Designing a nanobody against a ferric uptake regulation protein

The target is the ferric uptake regulation protein from Hyphomicrobiales, possibly a single domain of it.

Target sequence: MSMPGTERRADPARPQRGRNRQLVLDALRGAGRPLGAYELLRQLRSEGLRSPLQVYRALDRLIEEGSVHKIESVSAYAVCTGAECGSGGPVVFAICTRCGQAAEARDPGLGQLLGRLARRQGFRLEASTVELSGLCEACAQG

Starting nanobody, numbered sequentially along the chain: QVQLQESGGGLVQPGGSLRLSCAASGTISGVNFAGWYRQAPGKERELVASIFGYGGTKYAESVEGRFTISRDNVKNTLYLQMNSLKPEDTAMYYCRDLWSGSWGQGTQVTVSS

Backbone model:
């Protein structure tokens, strides 16, 4: 009588960190909207991500690389879609509070304004993000 | 500044199909957050379909299941596939860059036997 349930851990020769990073990135790409860490954990459980730590480590790597943004107002993550992904310029998120859909853009004029404001305060600006919360046109009509 | 040009409209019989295109010139981001609108004679312009920066879509109830919005970021082009067309779909169709608010000039769709 054979026993099912032989544990199949990743082969030691396989880079586990790279696999989890790619799984999280692909899940974010496929979602069509920003996802929270809990949503990612739930979606990727069948792929072997069993703890929040694994998800957060992958997200931290992706953010460090500039591939993913954290959207603080909704505690969610999205793939960077701009032509200047990984650059230090400000990103603007427009987030619909009803449906959770989002878009991002960059505006050089906003970046210049934020830079001037920081310099007037003696603050060395290392990063900036602008989050706009409201309703998309579809939700505003409903 | 984004400039938008619609095409693909025409006369079609009820039940037929058309594919509208909207070519954007200017910034690539012009088709990443975009929508299709229509205006029938004597009516206000209405939102038909939206596509969001991460690929999510939304549709007006009157067209859901029949129309599909999509984009091609390489060609910087937004599409509206319209199937199972009805006379009520007769309108001028416009694309819009939702980030800048820019409009195209429109393409006429007429559904008539």
């Amino acid at each position: 009588m054979s026993m099912p349930g032989t544990e199949r851990r990743a082969d030691p020769a396989r880079p586990q960190r790279g696999r989890n990073r790619q799984l999280v990135l692909d899940a974010l790409r496929g979602a069509g909207r920003p996802l929270g860490a809990y949503e990612l954990l739930r979606q990727l459980r069948s792929e072997g991500l069993r703890s929040p730590l694994q998800v957060y480590r992958a997200l931290d790597r992706l953010i460090e690389e500039g591939s993913v943004h954290k959207i603080e107002s909704v505690s969610a993550y999205a793939v960077c879609t701009g032509a200047e992904c990984g650059s230090g310029g400000p990103v603007v998120f427009a987030i619909c509070t009803r449906c959770g859909q989002a878009a991002e853009a960059r505006d050089p004029g906003l970046g210049q304004l934020l830079g001037r404001l920081a310099r007037r305060q003696g603050f060395r600006l290392e990063a900036s993000t602008v989050e706009l919360s409201g309703l998309c046109e579809a939700c505003a009509q409903g | 500044q984004v400039q938008l040009q619609e095409s693909g409209g025409g006369l079609v019989q009820p039940g037929g199909s058309l594919r509208l295109s909207c070519a954007a010139s200017g910034t690539i981001s012009g088709v990443n957050f975009a929508g299709w609108y229509r205006q029938a004679p004597g009516k206000e312009r209405e939102l038909v379909a939206s596509i969001f920066g991460y690929g999510g879509t939304k549709y007006a109830e009157s067209v859901e299941g029949r129309f599909t919005i999509s984009r091609d970021n390489v060609k910087n082009t937004l599409y509206l596939q319209m199937n199972s067309l009805k006379p009520e779909d007769t309108a001028m169709y416009y694309c819009r860059d939702l980030w800048s608010g820019s409009w195209g000039q429109g393409t006429q769709v007429t559904v008539s036997s």

Every statement about binding comes from a prediction of the interface, so structures and outcomes alike are computed, not measured.

Q: What does Y54D, in the binder's CDR2, do?

A: The predicted effect is negative. An aromatic ring gives way to a short acidic side chain, but neither version settles into a reliable pose, so contacts cannot explain the result. The starting design remains the reference, the best so far.

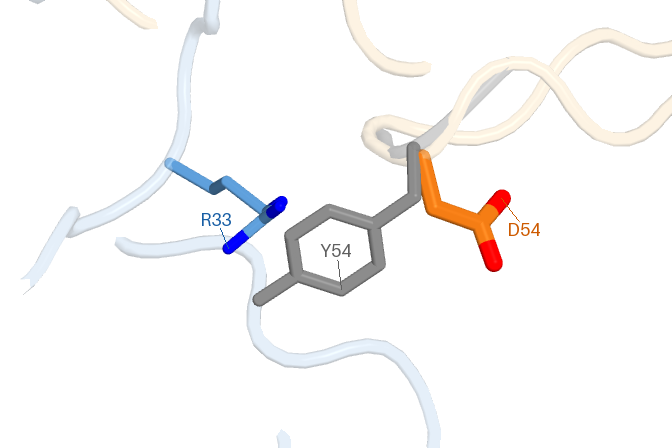
Y54D near target R33, with the old binder overlaid on the new pose, the old side chain gray, the new one orange and the target blue. Throughout, dashed lines are the polar contacts of just the one model drawn; the text follows the consensus of the predictions, so the two can differ.

Q: What about F33W in CDR1?

A: This mutant is predicted to bind far more tightly and becomes the reference. A credible pose now appears, with binder W33 resting on target strand residues A94 and A103. These small alanines plausibly leave room for a broad indole ring.

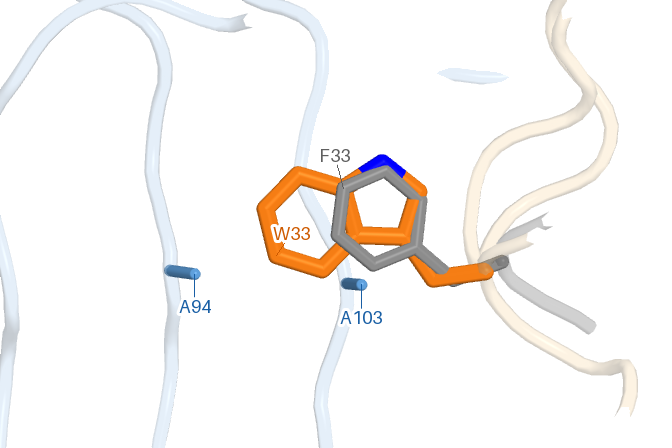
F33W with target A94 and A103.

Q: With W33 in place, how does Y54K fare?

A: It is predicted to bind more weakly. Binder Y54 nestles among target G32, P34, A78, T81, A102 and E104, hydrogen bonding to the last. Lysine keeps G32 and bonds to target Q101 and the R29 backbone, but the pose shifts and binder W33 leaves target A103. A flexible chain seems a poor substitute for the ring.

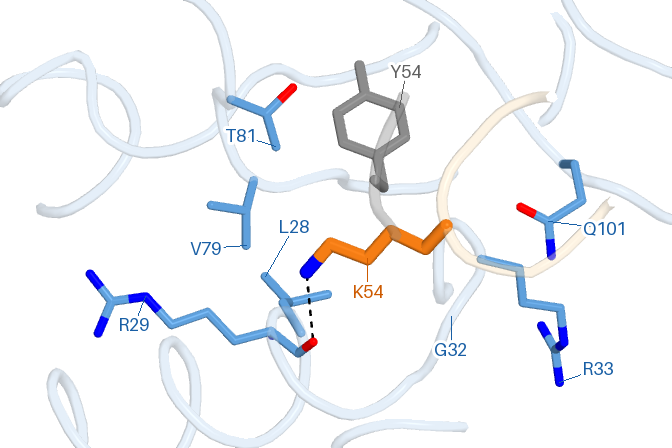
Y54K with target R29, G32, T81 and Q101.

Q: What happens with L98F in CDR3?

A: The predicted effect is strongly positive, and F98 joins the reference. Leucine only grazes the target's helical E137, whereas phenylalanine lies against it. That glutamate also changes binder partners, trading Y37 and an R96 salt bridge for hydrogen bonds from W33 and S50 and contact with F52. The gain may reflect this whole rearrangement.

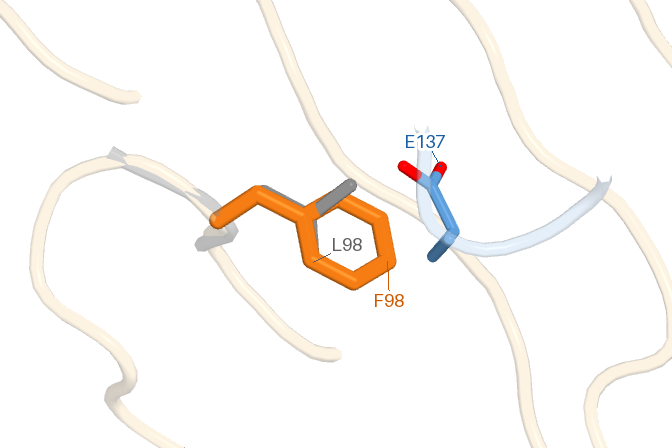
L98F with target E137.

Q: How does G56N in CDR2 turn out?

A: The mutant is predicted to bind far more weakly. Binder G56 shares a backbone hydrogen bond with target loop residue G32, while asparagine leaves no dependable pose. The loop may need glycine's small size or backbone freedom.

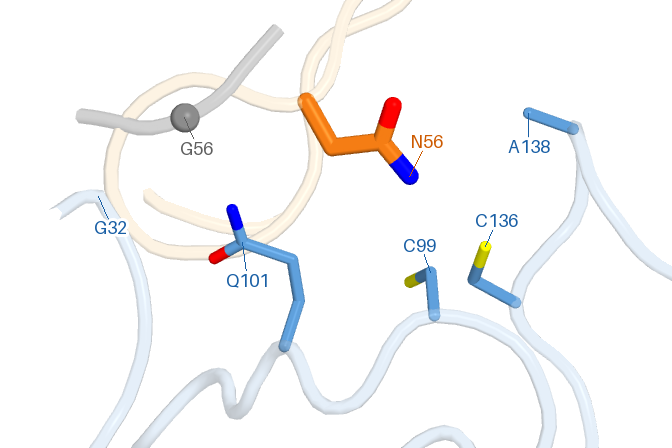
G56N with target G32, C99, Q101, C136 and A138.

Q: And G53W, in the same loop?

A: Its predicted effect is strongly negative. Tryptophan reaches target T81, A103 and E104, but gives up glycine's backbone hydrogen bond with target A102. Its bulk probably keeps the two backbones from pairing.

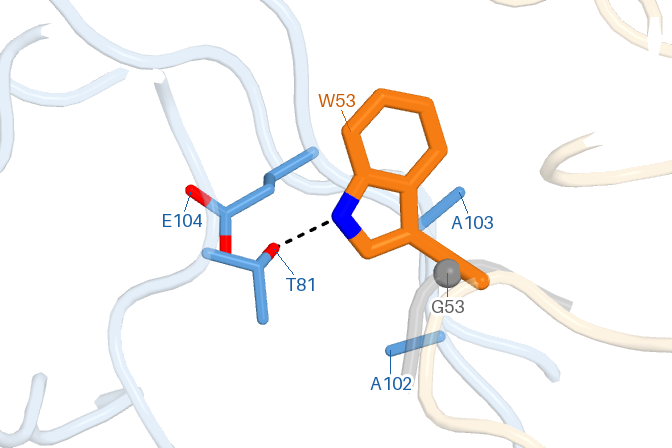
G53W with target T81, A102, A103 and E104.

Q: What does T57K in CDR2 do?

A: Predicted binding is essentially unchanged, and the reference keeps threonine. Both side chains only brush target Q101, so the added charge apparently has little to act on.

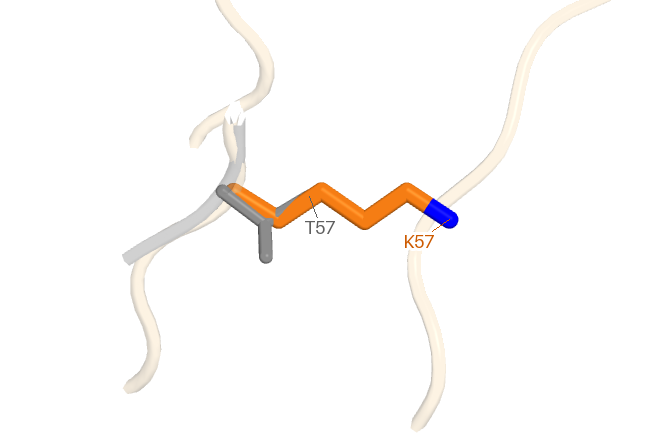
T57K, with no target residue close enough to draw.

Q: How does G53S compare with the reference?

A: It is predicted to bind more tightly and is carried forward. Serine preserves the backbone bond with target A102, contacts A103 and adds a hydrogen bond to the E104 backbone. Binder F52 also settles against target A102. A small hydroxyl side chain seems to fit without disturbing the pairing.

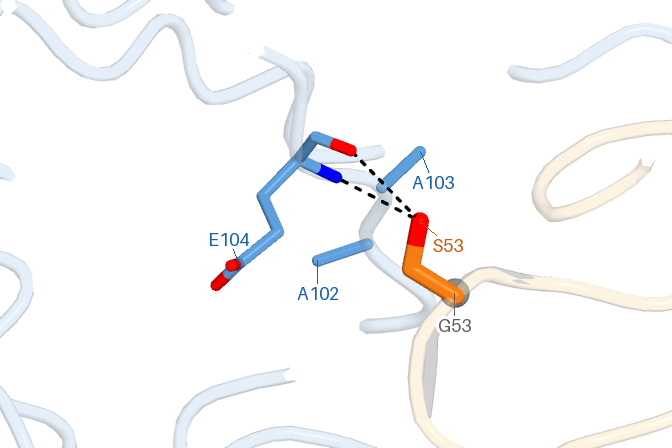
G53S with target A102, A103 and E104.

Q: What follows from G56R?

A: The predicted effect is large and negative. Arginine keeps the backbone bond to target G32 and leans on G32 and Q101, but puts positive charge near target R33. Binder F52 also loses target A102 and E137. Repulsion may contribute, although neutral asparagine fares badly too, suggesting that glycine itself matters.

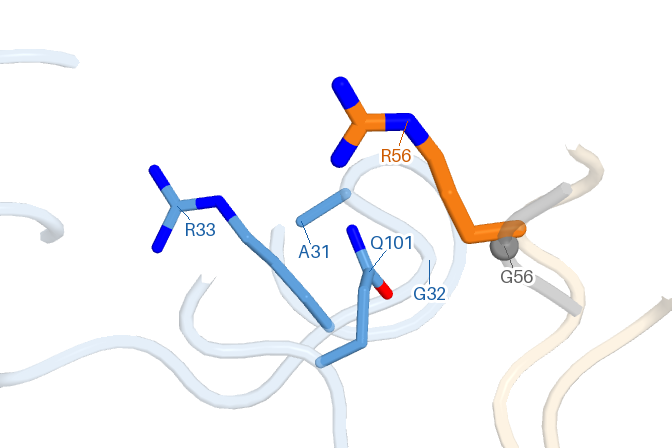
G56R with target A31, G32, R33 and Q101.

Q: What about F52S in CDR2?

A: This mutant is predicted to bind much more weakly. Binder F52 spans target Q101, A102, C136 and E137, while serine offers just a hydrogen bond to the A102 backbone. Binder W33 and S50 lose their bonds to target E137, and binder S53 loses its backbone pairing. The ring appears to support both patches.

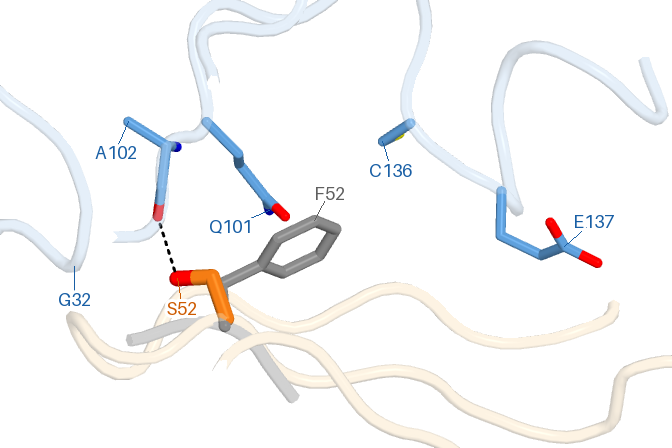
F52S with target Q101, A102, C136 and E137.

Q: How does S29T in CDR1 fare?

A: The predicted effect is neutral, so serine stays. Binder S29 skims target A105 and R106, and threonine, with its extra methyl, sits more firmly on A105. That contact seems too peripheral to matter.

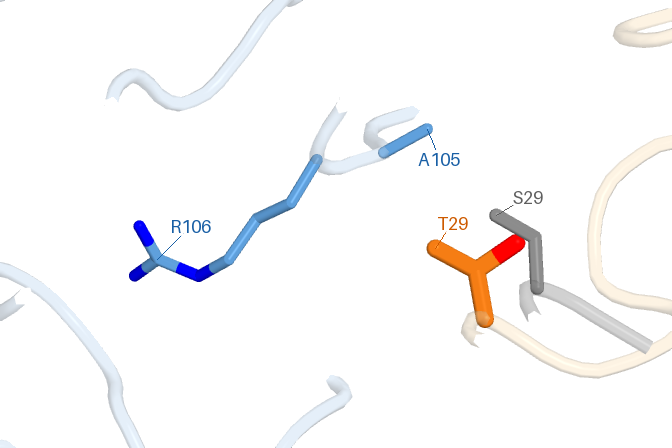
S29T with target A105 and R106.

Q: What happens with Y54W?

A: The mutant is predicted to bind more weakly. Tryptophan keeps tyrosine's neighbors and adds target F93 and A103, but swaps the hydrogen bond to target E104 for one to the V79 backbone. Target E137 also loses its bonds to binder W33 and S50. The extra surface apparently cannot repay those losses.

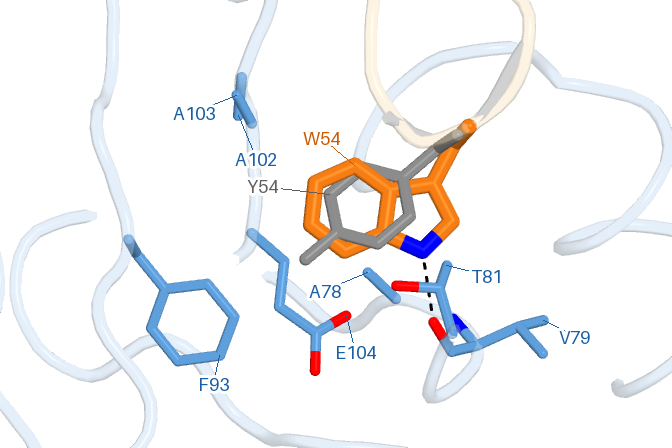
Y54W with target V79, F93, A103 and E104.

Q: What does F98Y do?

A: Predicted binding stays about level, and F98 is retained. Either ring lies against target E137, and the added hydroxyl finds no new partner on the target.

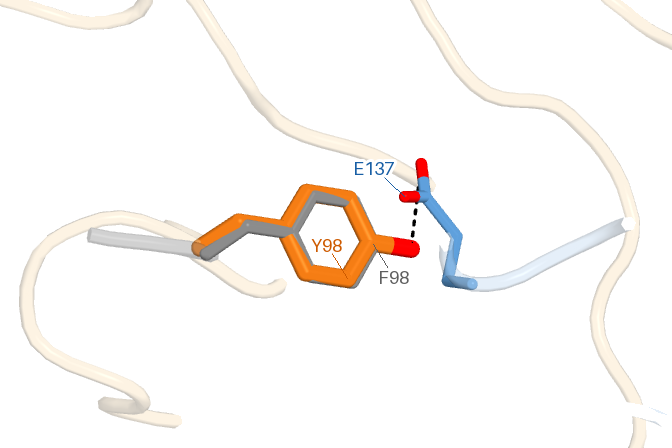
F98Y with target E137.

Q: How does G55W in CDR2 turn out?

A: The replacement has a strongly negative predicted effect. Binder G55 makes only glancing contact with target G32, yet tryptophan leaves no convincing pose. Crowding or a distorted loop is possible, but the contacts do not settle the cause.

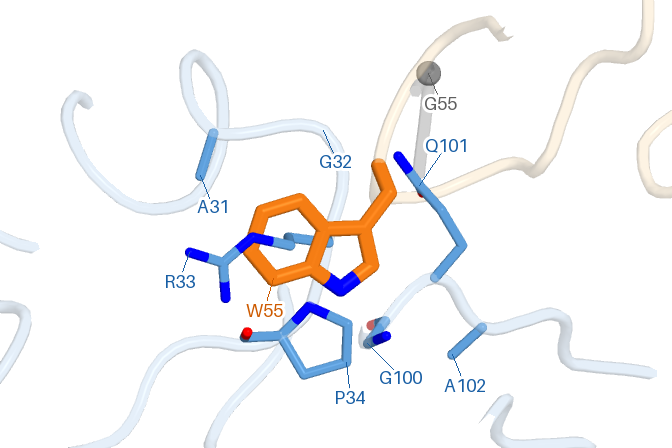
G55W overlaid on the reference pose, with target G32, R33, P34 and Q101.

Q: And S53N?

A: It is predicted to bind more weakly. Asparagine still bonds to the target's E104 backbone and adds a bond to T81, but the backbone pairing with target A102 disappears. As with tryptophan here, new side chain contacts seem not to compensate.

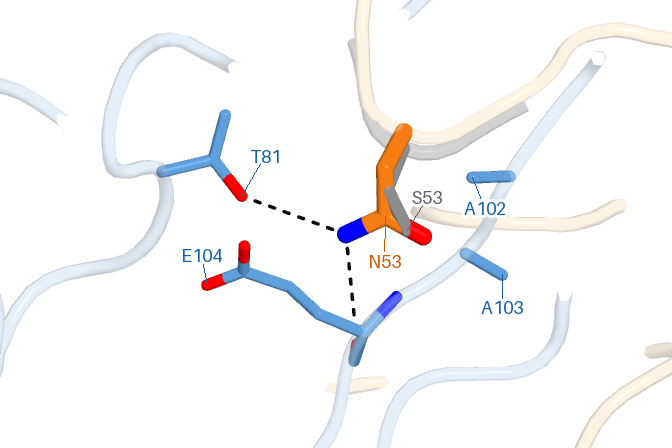
S53N with target T81, A102, A103 and E104.

Q: What about S53P?

A: The predicted effect is strongly negative. Proline still touches target A103 but loses both of serine's hydrogen bonds, and target E137 loses those from binder W33 and S50. With a rigid ring and no backbone NH, proline is probably ill suited to pairing with a strand.

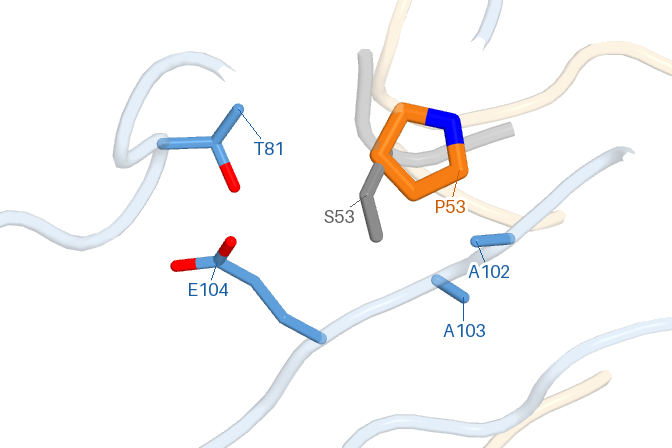
S53P with target T81, A102, A103 and E104.

Q: How does G55S fare?

A: This mutant is predicted to bind more weakly. Like glycine, serine hardly meets target G32. Farther away, however, target E137 trades its bonds to binder W33 and S50 for the binder's R96 salt bridge. Even a small side chain here may alter how CDR2 sits.

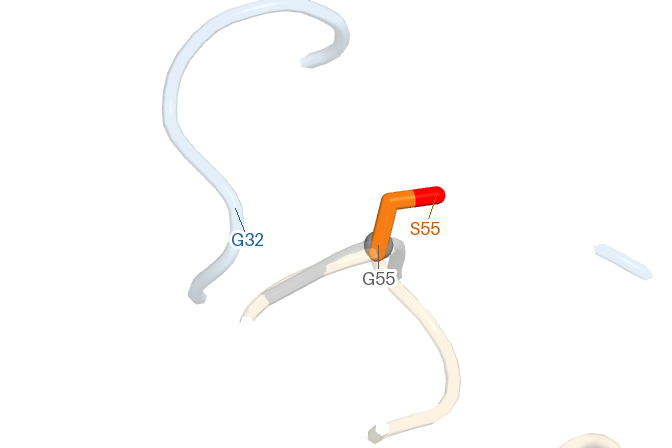
G55S with target G32.

Q: What does F98S do?

A: Its predicted effect is negative. Serine has no lasting contact with the target, and target E137 returns to binder Y37 and R96, as with leucine. This suggests that an aromatic ring at position 98 helps hold the glutamate beside binder W33, S50 and F52.

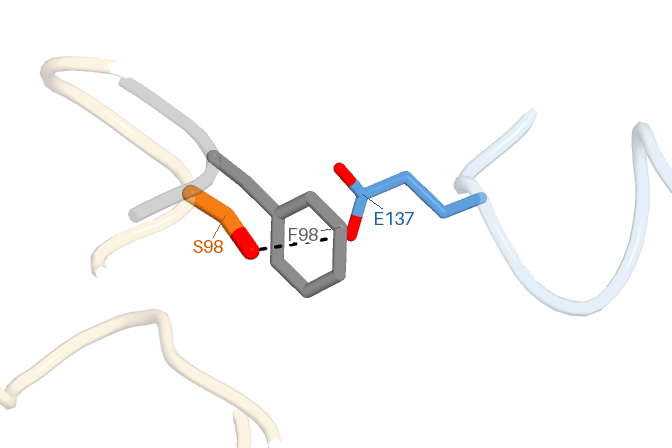
F98S with target E137.

The best design overall carries F33W, G53S and L98F. It has a confidently modelled interface and is predicted to bind far more tightly than the start.

Final sequence: QVQLQESGGGLVQPGGSLRLSCAASGTISGVNWAGWYRQAPGKERELVASIFSYGGTKYAESVEGRFTISRDNVKNTLYLQMNSLKPEDTAMYYCRDFWSGSWGQGTQVTVSS

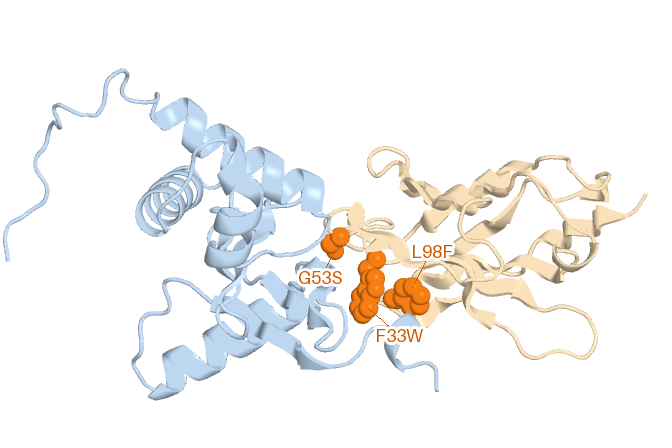
The final complex, with the target pale blue, the binder pale orange and the side chains that differ from the start as orange spheres.

For this target, the predictions favor a binder that engages both the strand around A102 and the helix at E137. Aromatic binder residues carry much of the interface: W33 covers target A94 and A103, F52 bridges strand and helix, Y54 lies between target P34 and E104, and phenylalanine or tyrosine at 98 flanks target E137. Binder L47 and W99 also make contact, though neither is varied here.

In the binder's CDR2, the predictions favor serine at 53, which preserves backbone pairing, and glycine at 55 and 56. They disfavor larger residues or proline at 53, charge or extra bulk at 54, removal of the rings at 52 and 98, and replacements that break the hydrogen bonds from binder W33 and S50 to target E137.